Target, a polymerase beta nucleotidyltransferase domain-containing protein from Candidatus Wallbacteria (possibly a single domain of it): MLSDSDRQVIIKCAKKYNVAMVILFGSAREVSDANDIDIGVKGLAPEHFFEFGWESCRDLSRPVDVIDLDDNCLFSRLAEKDGEVIYG

Starting binder, a 120-residue nanobody: QVQLVESGGGLVQAGGSLRLSCAASGSISSIYGMGWYRQAPGKQREVVATSDIYGTTDYADSVKGRFTISRDNDKNTVDLQMNNLKPEDTADYYCRAFIPRSRRILSEYWGQGTQVTVSS

Modelled complex:
Amino acid sequence: MLSDSDRQVIIKCAKKYNVAMVILFGSAREVSDANDIDIGVKGLAPEHFFEFGWESCRDLSRPVDVIDLDDNCLFSRLAEKDGEVIYG
Amino acid sequence: QVQLVESGGGLVQAGGSLRLSCAASGSISSIYGMGWYRQAPGKQREVVATSDIYGTTDYADSVKGRFTISRDNDKNTVDLQMNNLKPEDTADYYCRAFIPRSRRILSEYWGQGTQVTVSS
């Protein structure tokens, strides 16, 4: 799981870019030693997606992928099923 | 597939210089950002320097004024010029790249690292 400090980095970025919601999901929630965490975002202007992803991830202590959930129904279903809302 | 390969590490005396290089290869349409990270024995990984696609750079306070990151977007390379090296700069240095997998997914990749040892 992401640390409290990693979570705060993501939340700070979400506020800066006026993101509506951030959801953590992926296999990391089911495995004690998970290596993959997905950061799902909703309500982010598409032109800012890579900037958001770069800024939120470059200083995190764990590897993550960043996924725009507004236009990806498979990942949206995975996030809704097992995700943890950390902002919004 | 994407592969990152670091080079340029080695043994150097304090006050000396080294230049690290990282080349990204494989199925790459673009690289949004690249950076150098380091991990000393018994310590946590830390960011050293980053550069995004627009050329915006950021440095750890401990290396500011001594290290310079540079990118070549045409060659998909990132270099780290390390001057005035100190024993505390001794670490494994890792290259990291952030690569769009689609318009909606940004993924990260790591190199295997190159060792830098600074003797006093």

Residues are numbered sequentially along each chain, not by an antibody scheme. All structures and outcomes were computed, and none was measured experimentally.

The site on the target comprised a helix carrying Phe50, Glu51, Trp54 and Cys57, a loop from Arg58 to Pro63, and a strand from Val64 to Asp68. In the starting model, binder Tyr32, Thr50, Asp52, Phe98 and Pro100 covered the helix, while binder Tyr37 and Arg96 hydrogen-bonded to the backbone of target Arg58. CDR3 residues 104 to 107 ran along the target strand, with backbone hydrogen bonds to Asp68 and Val66. Substitutions always refer to the binder, and each variant was made from and compared with the working design, the best up to that point.

## Variant 1: Y32W/D52S

Y32W/D52S ranked worse than the starting design. Binder Tyr32 in CDR1 had rested against target Phe50, Glu51 and Trp54, and Asp52 in CDR2 against Trp54. The variant could not be placed reliably on the target. Either the larger ring or the shorter side chain may have disturbed the fit around Trp54.

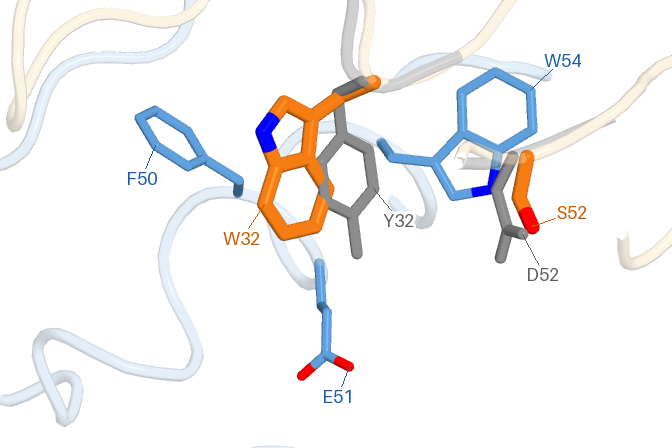
Y32W/D52S is shown with old side chains in gray, new ones in orange, and target Phe50, Glu51 and Trp54 in blue. These views use one predicted model apiece and draw its polar contacts as dashes; the text counts only contacts that most of the models share.

## Variant 2: Y32L

Y32L alone also scored below the starting design, and its binding mode was uncertain. Leucine is hydrophobic but lacks the flat ring and hydroxyl of tyrosine. Hydrophobicity alone therefore seemed insufficient beside target Phe50, Glu51 and Trp54.

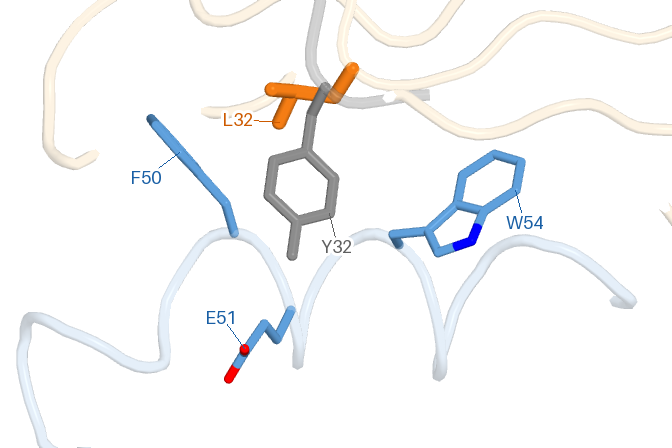
Y32L is shown beside target Phe50, Glu51 and Trp54.

## Variant 3: Y32V/R104P

Y32V/R104P was computed to be strongly unfavorable, and no dependable complex emerged. Binder Arg104 in CDR3 had formed salt bridges with target Asp68 and Asp71 and paired its backbone with Asp68. Proline has neither the charge nor a backbone NH, and valine removed the ring at binder position 32. Both were plausible causes.

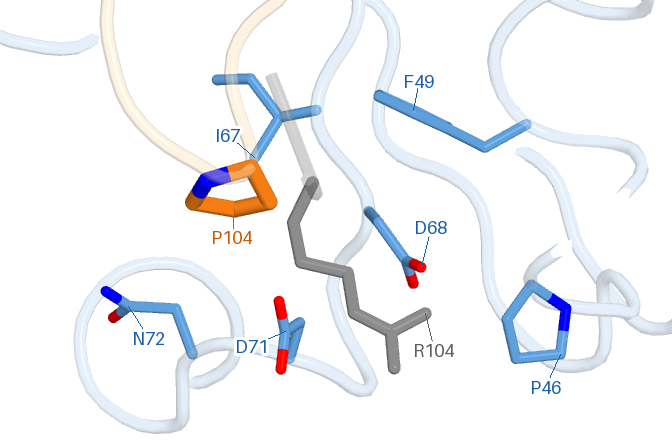
R104P is shown among target residues including Pro46, Asp68 and Asp71.

## Variant 4: E108G

E108G ranked far better than the starting design and became the working design. Binder Glu108 in CDR3 had leaned on target Pro63, whereas Gly108 formed a backbone-to-backbone hydrogen bond with Val64, extending the pairing along the target strand. Binder Arg96 also gained hydrogen bonds to the backbone of target Leu60 and Arg62. Removing the side chain probably gave CDR3 the room and flexibility to settle closer.

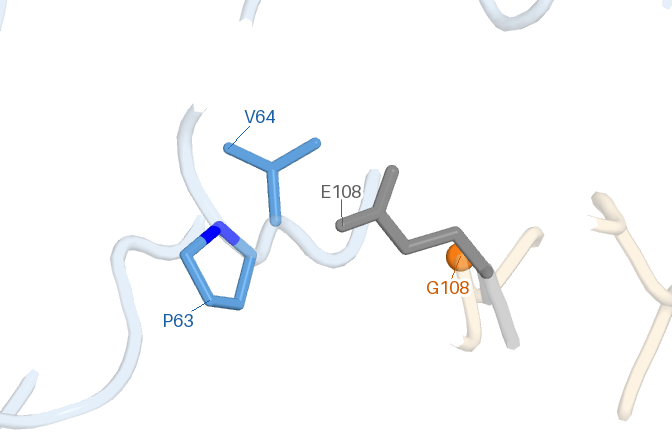
E108G is shown next to target Pro63 and Val64.

## Variant 5: D52K

D52K ranked about level with the working design and was not kept. Like the aspartate, binder Lys52 lay against target Trp54. It added a salt bridge to target Glu51, which also gained a hydrogen bond from binder Tyr32. The cost of desolvating these groups and ordering a flexible lysine may have offset the new interactions.

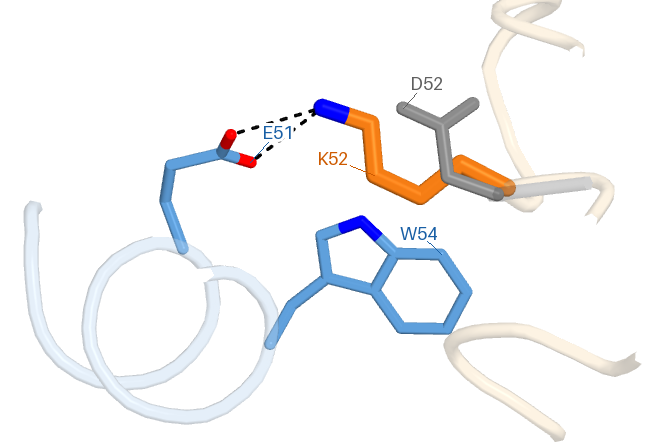
D52K is shown with target Glu51 and Trp54.

## Variant 6: S102A

S102A scored far below the working design, with no reliable placement on the target. Binder Ser102 in CDR3 had only grazed target Phe50, so its contacts did not explain the result. Its hydroxyl may have helped to shape the CDR3 loop.

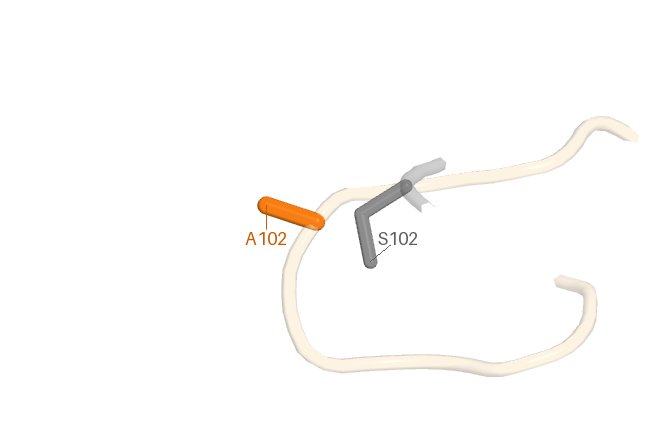
S102A is shown with no target residue close enough to be drawn.

## Variant 7: G33I

G33I outperformed the working design in silico and was carried forward. Binder Gly33 in CDR1 had scarcely reached target Trp54, but isoleucine sat against its ring, probably filling unused space with nonpolar surface. Binder Trp110 gained a hydrogen bond to the backbone of target Ser61, and Arg96 exchanged its bond to target Arg62 for one to Arg58. The gain came despite lost contacts of binder Asp52 with Trp54 and Phe98 with Arg58.

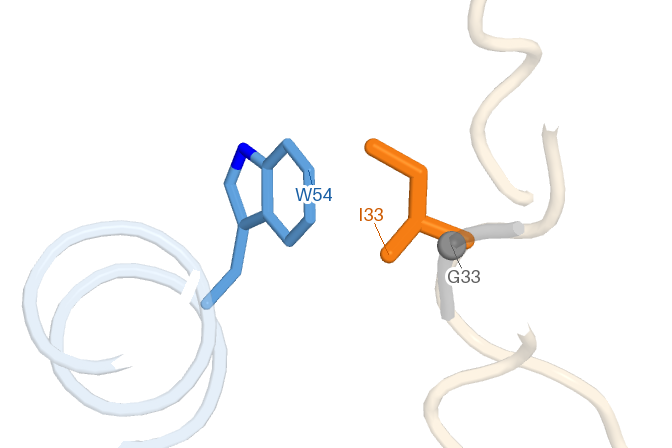
G33I is shown beside target Trp54.

## Variant 8: I33G/L106F

I33G/L106F ranked worse than the working design. The return to glycine gave up the close contact with target Trp54. In CDR3, binder Phe106 kept leucine's contacts with target Phe50 and Gly53 and its backbone pairing with Val66, and also reached Phe49 and Trp54. However, the backbone bond between binder Gly108 and target Val64 was lost. The larger ring may have displaced the loop, although undoing G33I could itself have accounted for the decline.

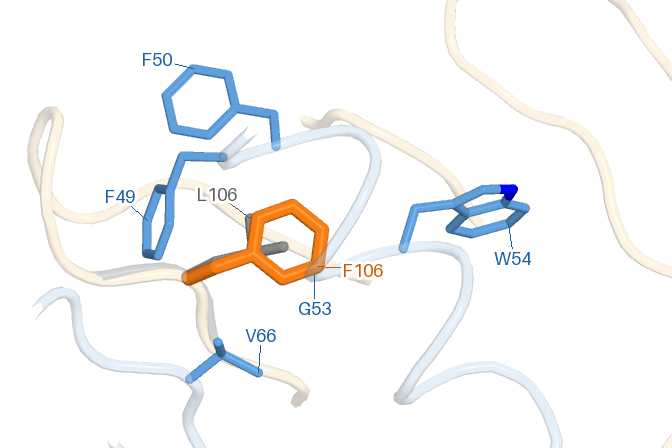
L106F is shown among target Phe49, Phe50, Gly53, Trp54 and Val66.

## Variant 9: R96P

R96P was computed to be highly unfavorable. Binder Arg96, at the base of CDR3, had hydrogen-bonded to the backbone of target Cys57, Arg58 and Leu60, and proline made no lasting contact. Arginine's several donors are well suited to the carbonyls exposed where a helix ends. Proline offered none and may also have distorted the binder's backbone. A new bond from binder Arg45 to target Leu60 did not compensate.

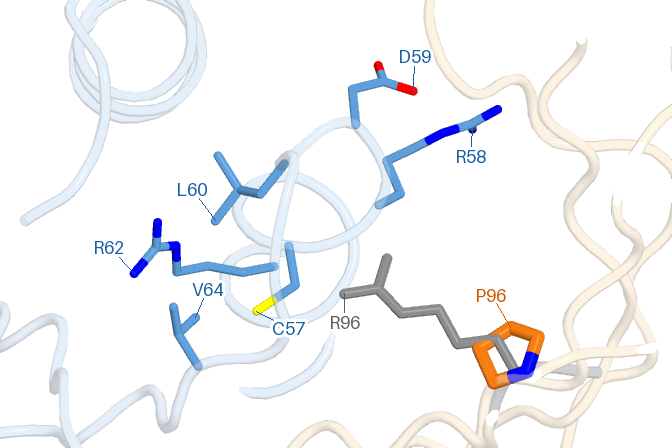
R96P is shown near target residues including Cys57, Arg58 and Leu60.

## Variant 10: Y32W/S102M

Y32W/S102M underperformed the working design in silico by a wide margin. Binder Trp32 hydrogen-bonded to the backbone of target Phe50 and contacted Phe50 and Glu51, but lacked tyrosine's contact with Trp54. Met102 had no consistent partner, and nearby binder Arg103 and Ile105 picked up contacts with target Asn72, suggesting a shift in CDR3. Both positions had been sensitive to single substitutions, so either could have been responsible.

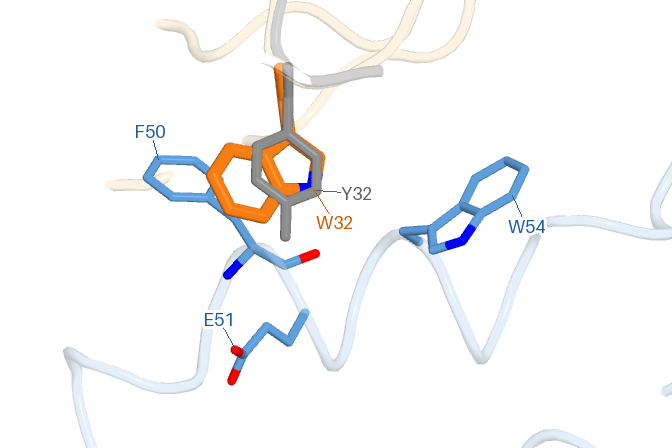
Y32W is shown with target Phe50, Glu51 and Trp54.

## Variant 11: R96K/S102D

R96K/S102D ranked far worse, and the position of the binder was left unresolved. Lysine kept the charge of binder Arg96 but not the broad guanidinium group that had spanned the backbone of target Cys57, Arg58 and Leu60. Because Ser102 was replaced too, the variant did not establish whether lysine alone would be tolerated.

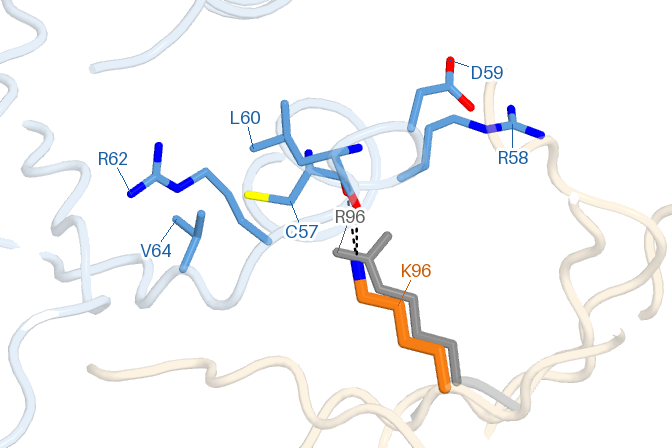
R96K is shown near target residues including Cys57, Arg58 and Leu60.

## Variant 12: I33F/L106I

I33F/L106I scored above the working design, and both substitutions were carried forward. Binder Phe33 kept the contact with target Trp54 and extended to Arg58, whose side chain can lie favorably against an aromatic ring. Ile106 lost leucine's contact with target Gly53 but nestled against Phe49, Phe50 and Val66, with its backbone pairing intact. Its β-branched side chain suits a strand conformation. Binder Tyr37 also gained a hydrogen bond to target Asp59. The benefit could not be assigned to either substitution alone.

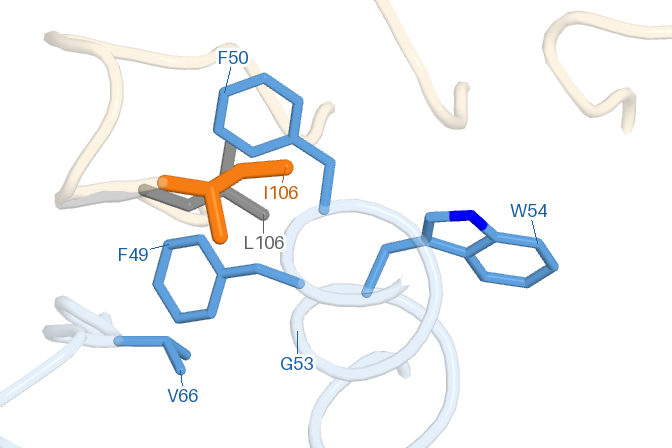
L106I is shown among target residues including Phe49, Phe50 and Val66.

## Variant 13: F33H/G108N

F33H/G108N scored far below the working design. Binder His33 stayed against target Trp54 and hydrogen-bonded to it, but no longer reached Arg58. Asn108 bonded to target Asn35 and the backbone of Val64, in place of glycine's direct backbone pairing. Binder Tyr37 lost target Asp59, while binder Asp58 gained a salt bridge to target Arg58. The new polar contacts apparently did not make up for the fit they replaced.

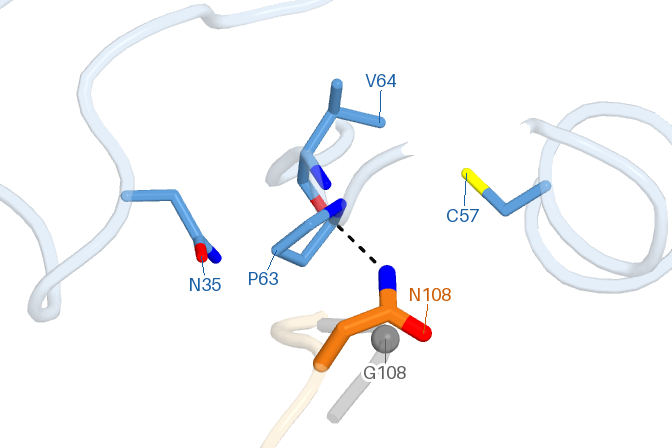
G108N is shown near target residues including Asn35, Pro63 and Val64.

## Variant 14: Y54M

Y54M was computed to be roughly neutral and was not retained. Binder Tyr54 in CDR2 had hydrogen-bonded to target Glu51, whereas methionine made no persistent contact. As with D52K, a polar interaction with Glu51 seemed to contribute little.

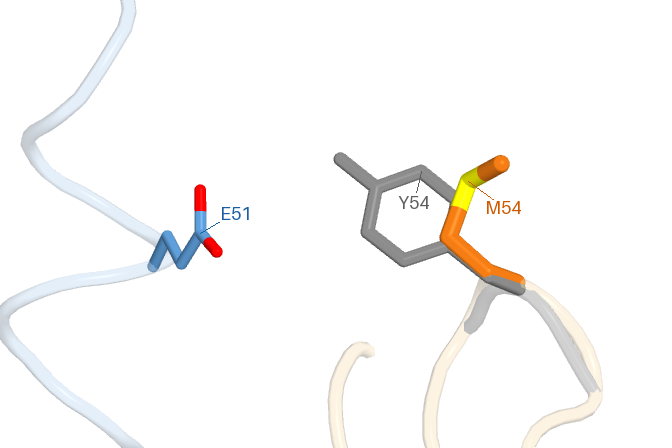
Y54M is shown near target Glu51.

## Variant 15: F98D/Y109L

F98D/Y109L ranked far worse and gave no trustworthy model of the complex. Binder Phe98 in CDR3 had sat among target Gly53, Trp54, Cys57, Arg58 and Val64, while Tyr109 had no regular partner. Placing a charge in this largely nonpolar patch was the likelier cause, although a structural role for Tyr109 was not excluded.

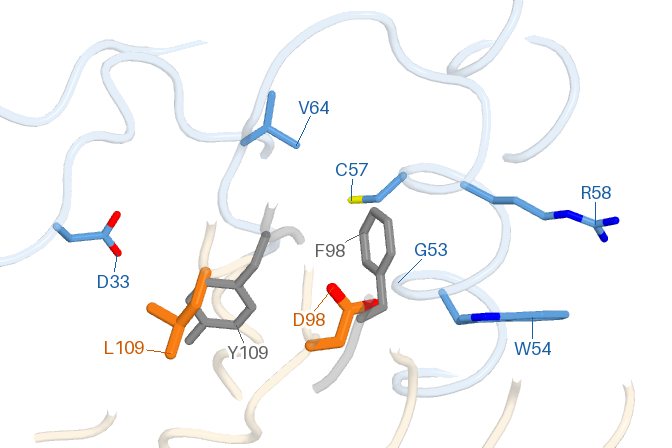
F98D/Y109L is shown with target residues including Trp54, Cys57, Arg58 and Val64.

## Variant 16: T50D/I106F

T50D/I106F markedly underperformed in silico, and its docking was uncertain. Binder Thr50 in CDR2 had only brushed target Arg58, while Ile106 had fitted against Phe49, Phe50 and Val66. Aspartate may have been costly to bury, or phenylalanine too bulky. Phe106 had now appeared in two lower-ranking variants, but never as the sole substitution.

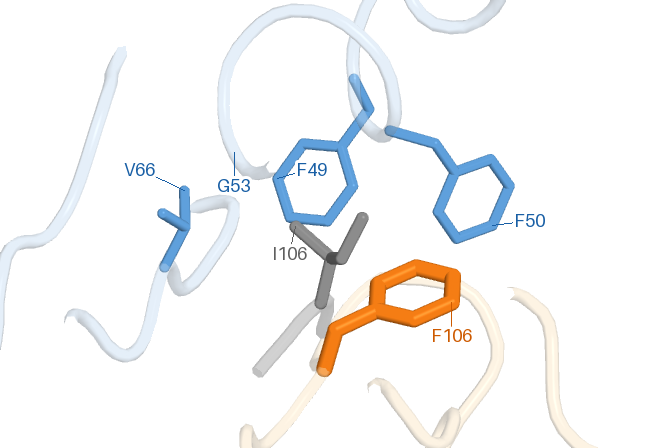
I106F is shown among target Phe49, Phe50, Gly53 and Val66.

## Variant 17: G108D

G108D scored far below the working design. Binder Asp108 leaned on target Pro63, as the original glutamate had, and made a backbone-mediated hydrogen bond to Asn35, but the pairing with Val64 disappeared. Binder Phe33 also lost target Arg58, and Tyr37 lost Asp59. Glutamate, asparagine and aspartate all lacked glycine's backbone pairing, suggesting that a side chain here obstructed it.

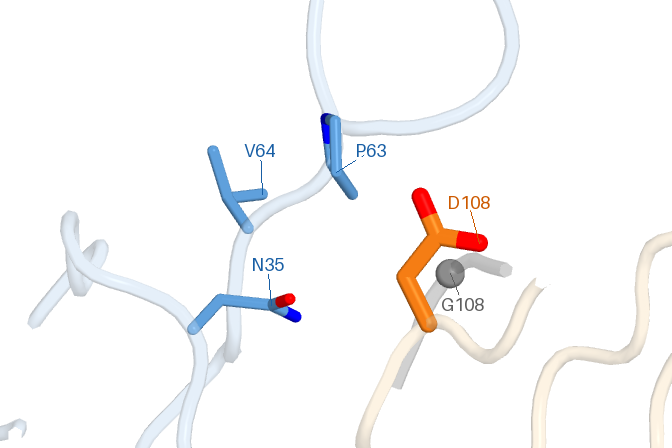
G108D is shown next to target Asn35, Pro63 and Val64.

## Variant 18: F33G

F33G was computed to be strongly unfavorable. Without the ring, binder position 33 lost target Arg58 and made only marginal contact with Trp54. Binder Thr50 met Trp54 instead, and the bonds from binder Tyr37 to target Asp59 and binder Tyr54 to target Glu51 were lost. This single substitution supported the value of filling the space beside Trp54.

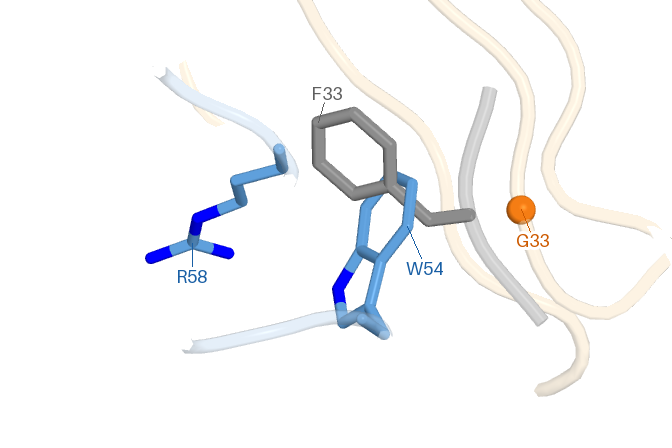
F33G is shown beside target Trp54 and Arg58.

## Variant 19: T50F/R103N

T50F/R103N ranked far worse than the working design. The new phenylalanine at binder position 50 reached target Trp54, but binder Phe33 lost target Arg58 and Tyr37 lost Asp59. In CDR3, Asn103 only skimmed target Phe49 and Phe50, as arginine had. The added ring may have crowded Phe33, although removing a positive charge against this acidic target could also have mattered.

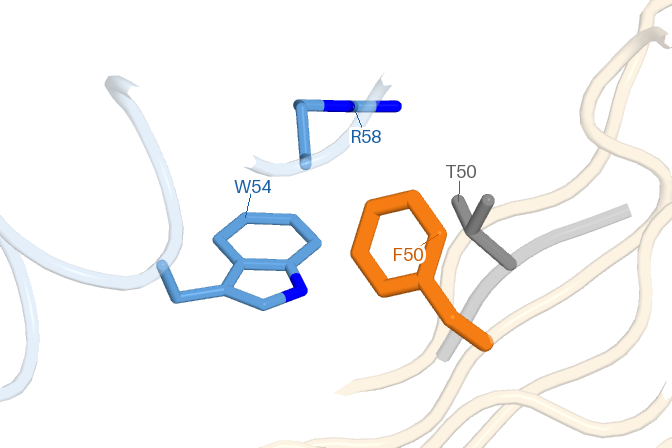
T50F is shown with target Trp54 and Arg58.

## Final design

The best design was variant 12, which differed from the start by G33F/L106I/E108G. It ranked far better than the starting design, and its interface was predicted with confidence.

Final sequence: QVQLVESGGGLVQAGGSLRLSCAASGSISSIYFMGWYRQAPGKQREVVATSDIYGTTDYADSVKGRFTISRDNDKNTVDLQMNNLKPEDTADYYCRAFIPRSRRIISGYWGQGTQVTVSS

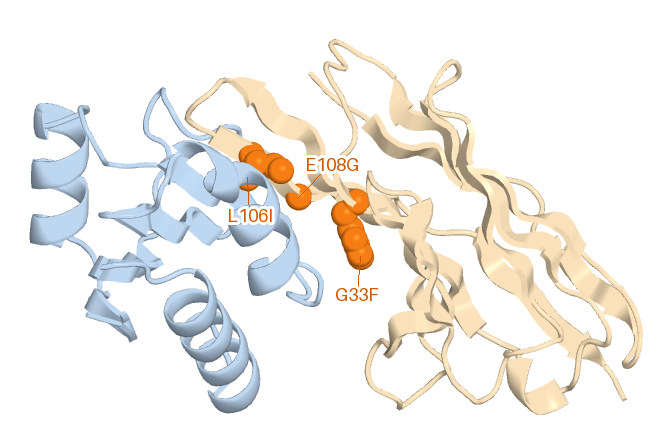
The final complex is shown with the target in pale blue, the binder in pale orange, and side chains that differ from the start as orange spheres.

## What the predictions favored

On the target helix, the predictions favored nonpolar and aromatic cover for Phe50 and Trp54. This came from binder Tyr32, Phe98 and Pro100, together with a substantial hydrophobic side chain at position 33, where phenylalanine also reached target Arg58. At the helix end and following loop, they favored binder Arg96 as a donor to the target backbone, with Tyr37 and Trp110 bonding alongside.

Along the target strand, they favored CDR3 backbone pairing from binder positions 104, 106 and 108 to target Asp68, Val66 and Val64. Glycine was the preferred residue at 108. The best design had an aliphatic side chain at 106, Arg104 facing target Asp68 and Asp71, and Ser107 bonded to target Asp65, although these were not tested singly.

The predictions argued against leucine at binder position 32, glycine at 33, proline at 96, an acidic side chain at 108, and replacing Ser102 despite its minimal contact. Aspartate at 98, proline at 104, phenylalanine at 106, and aspartate or phenylalanine at 50 were also suspect, but only from paired substitutions. Gaining or losing a polar contact with target Glu51 made little computed difference.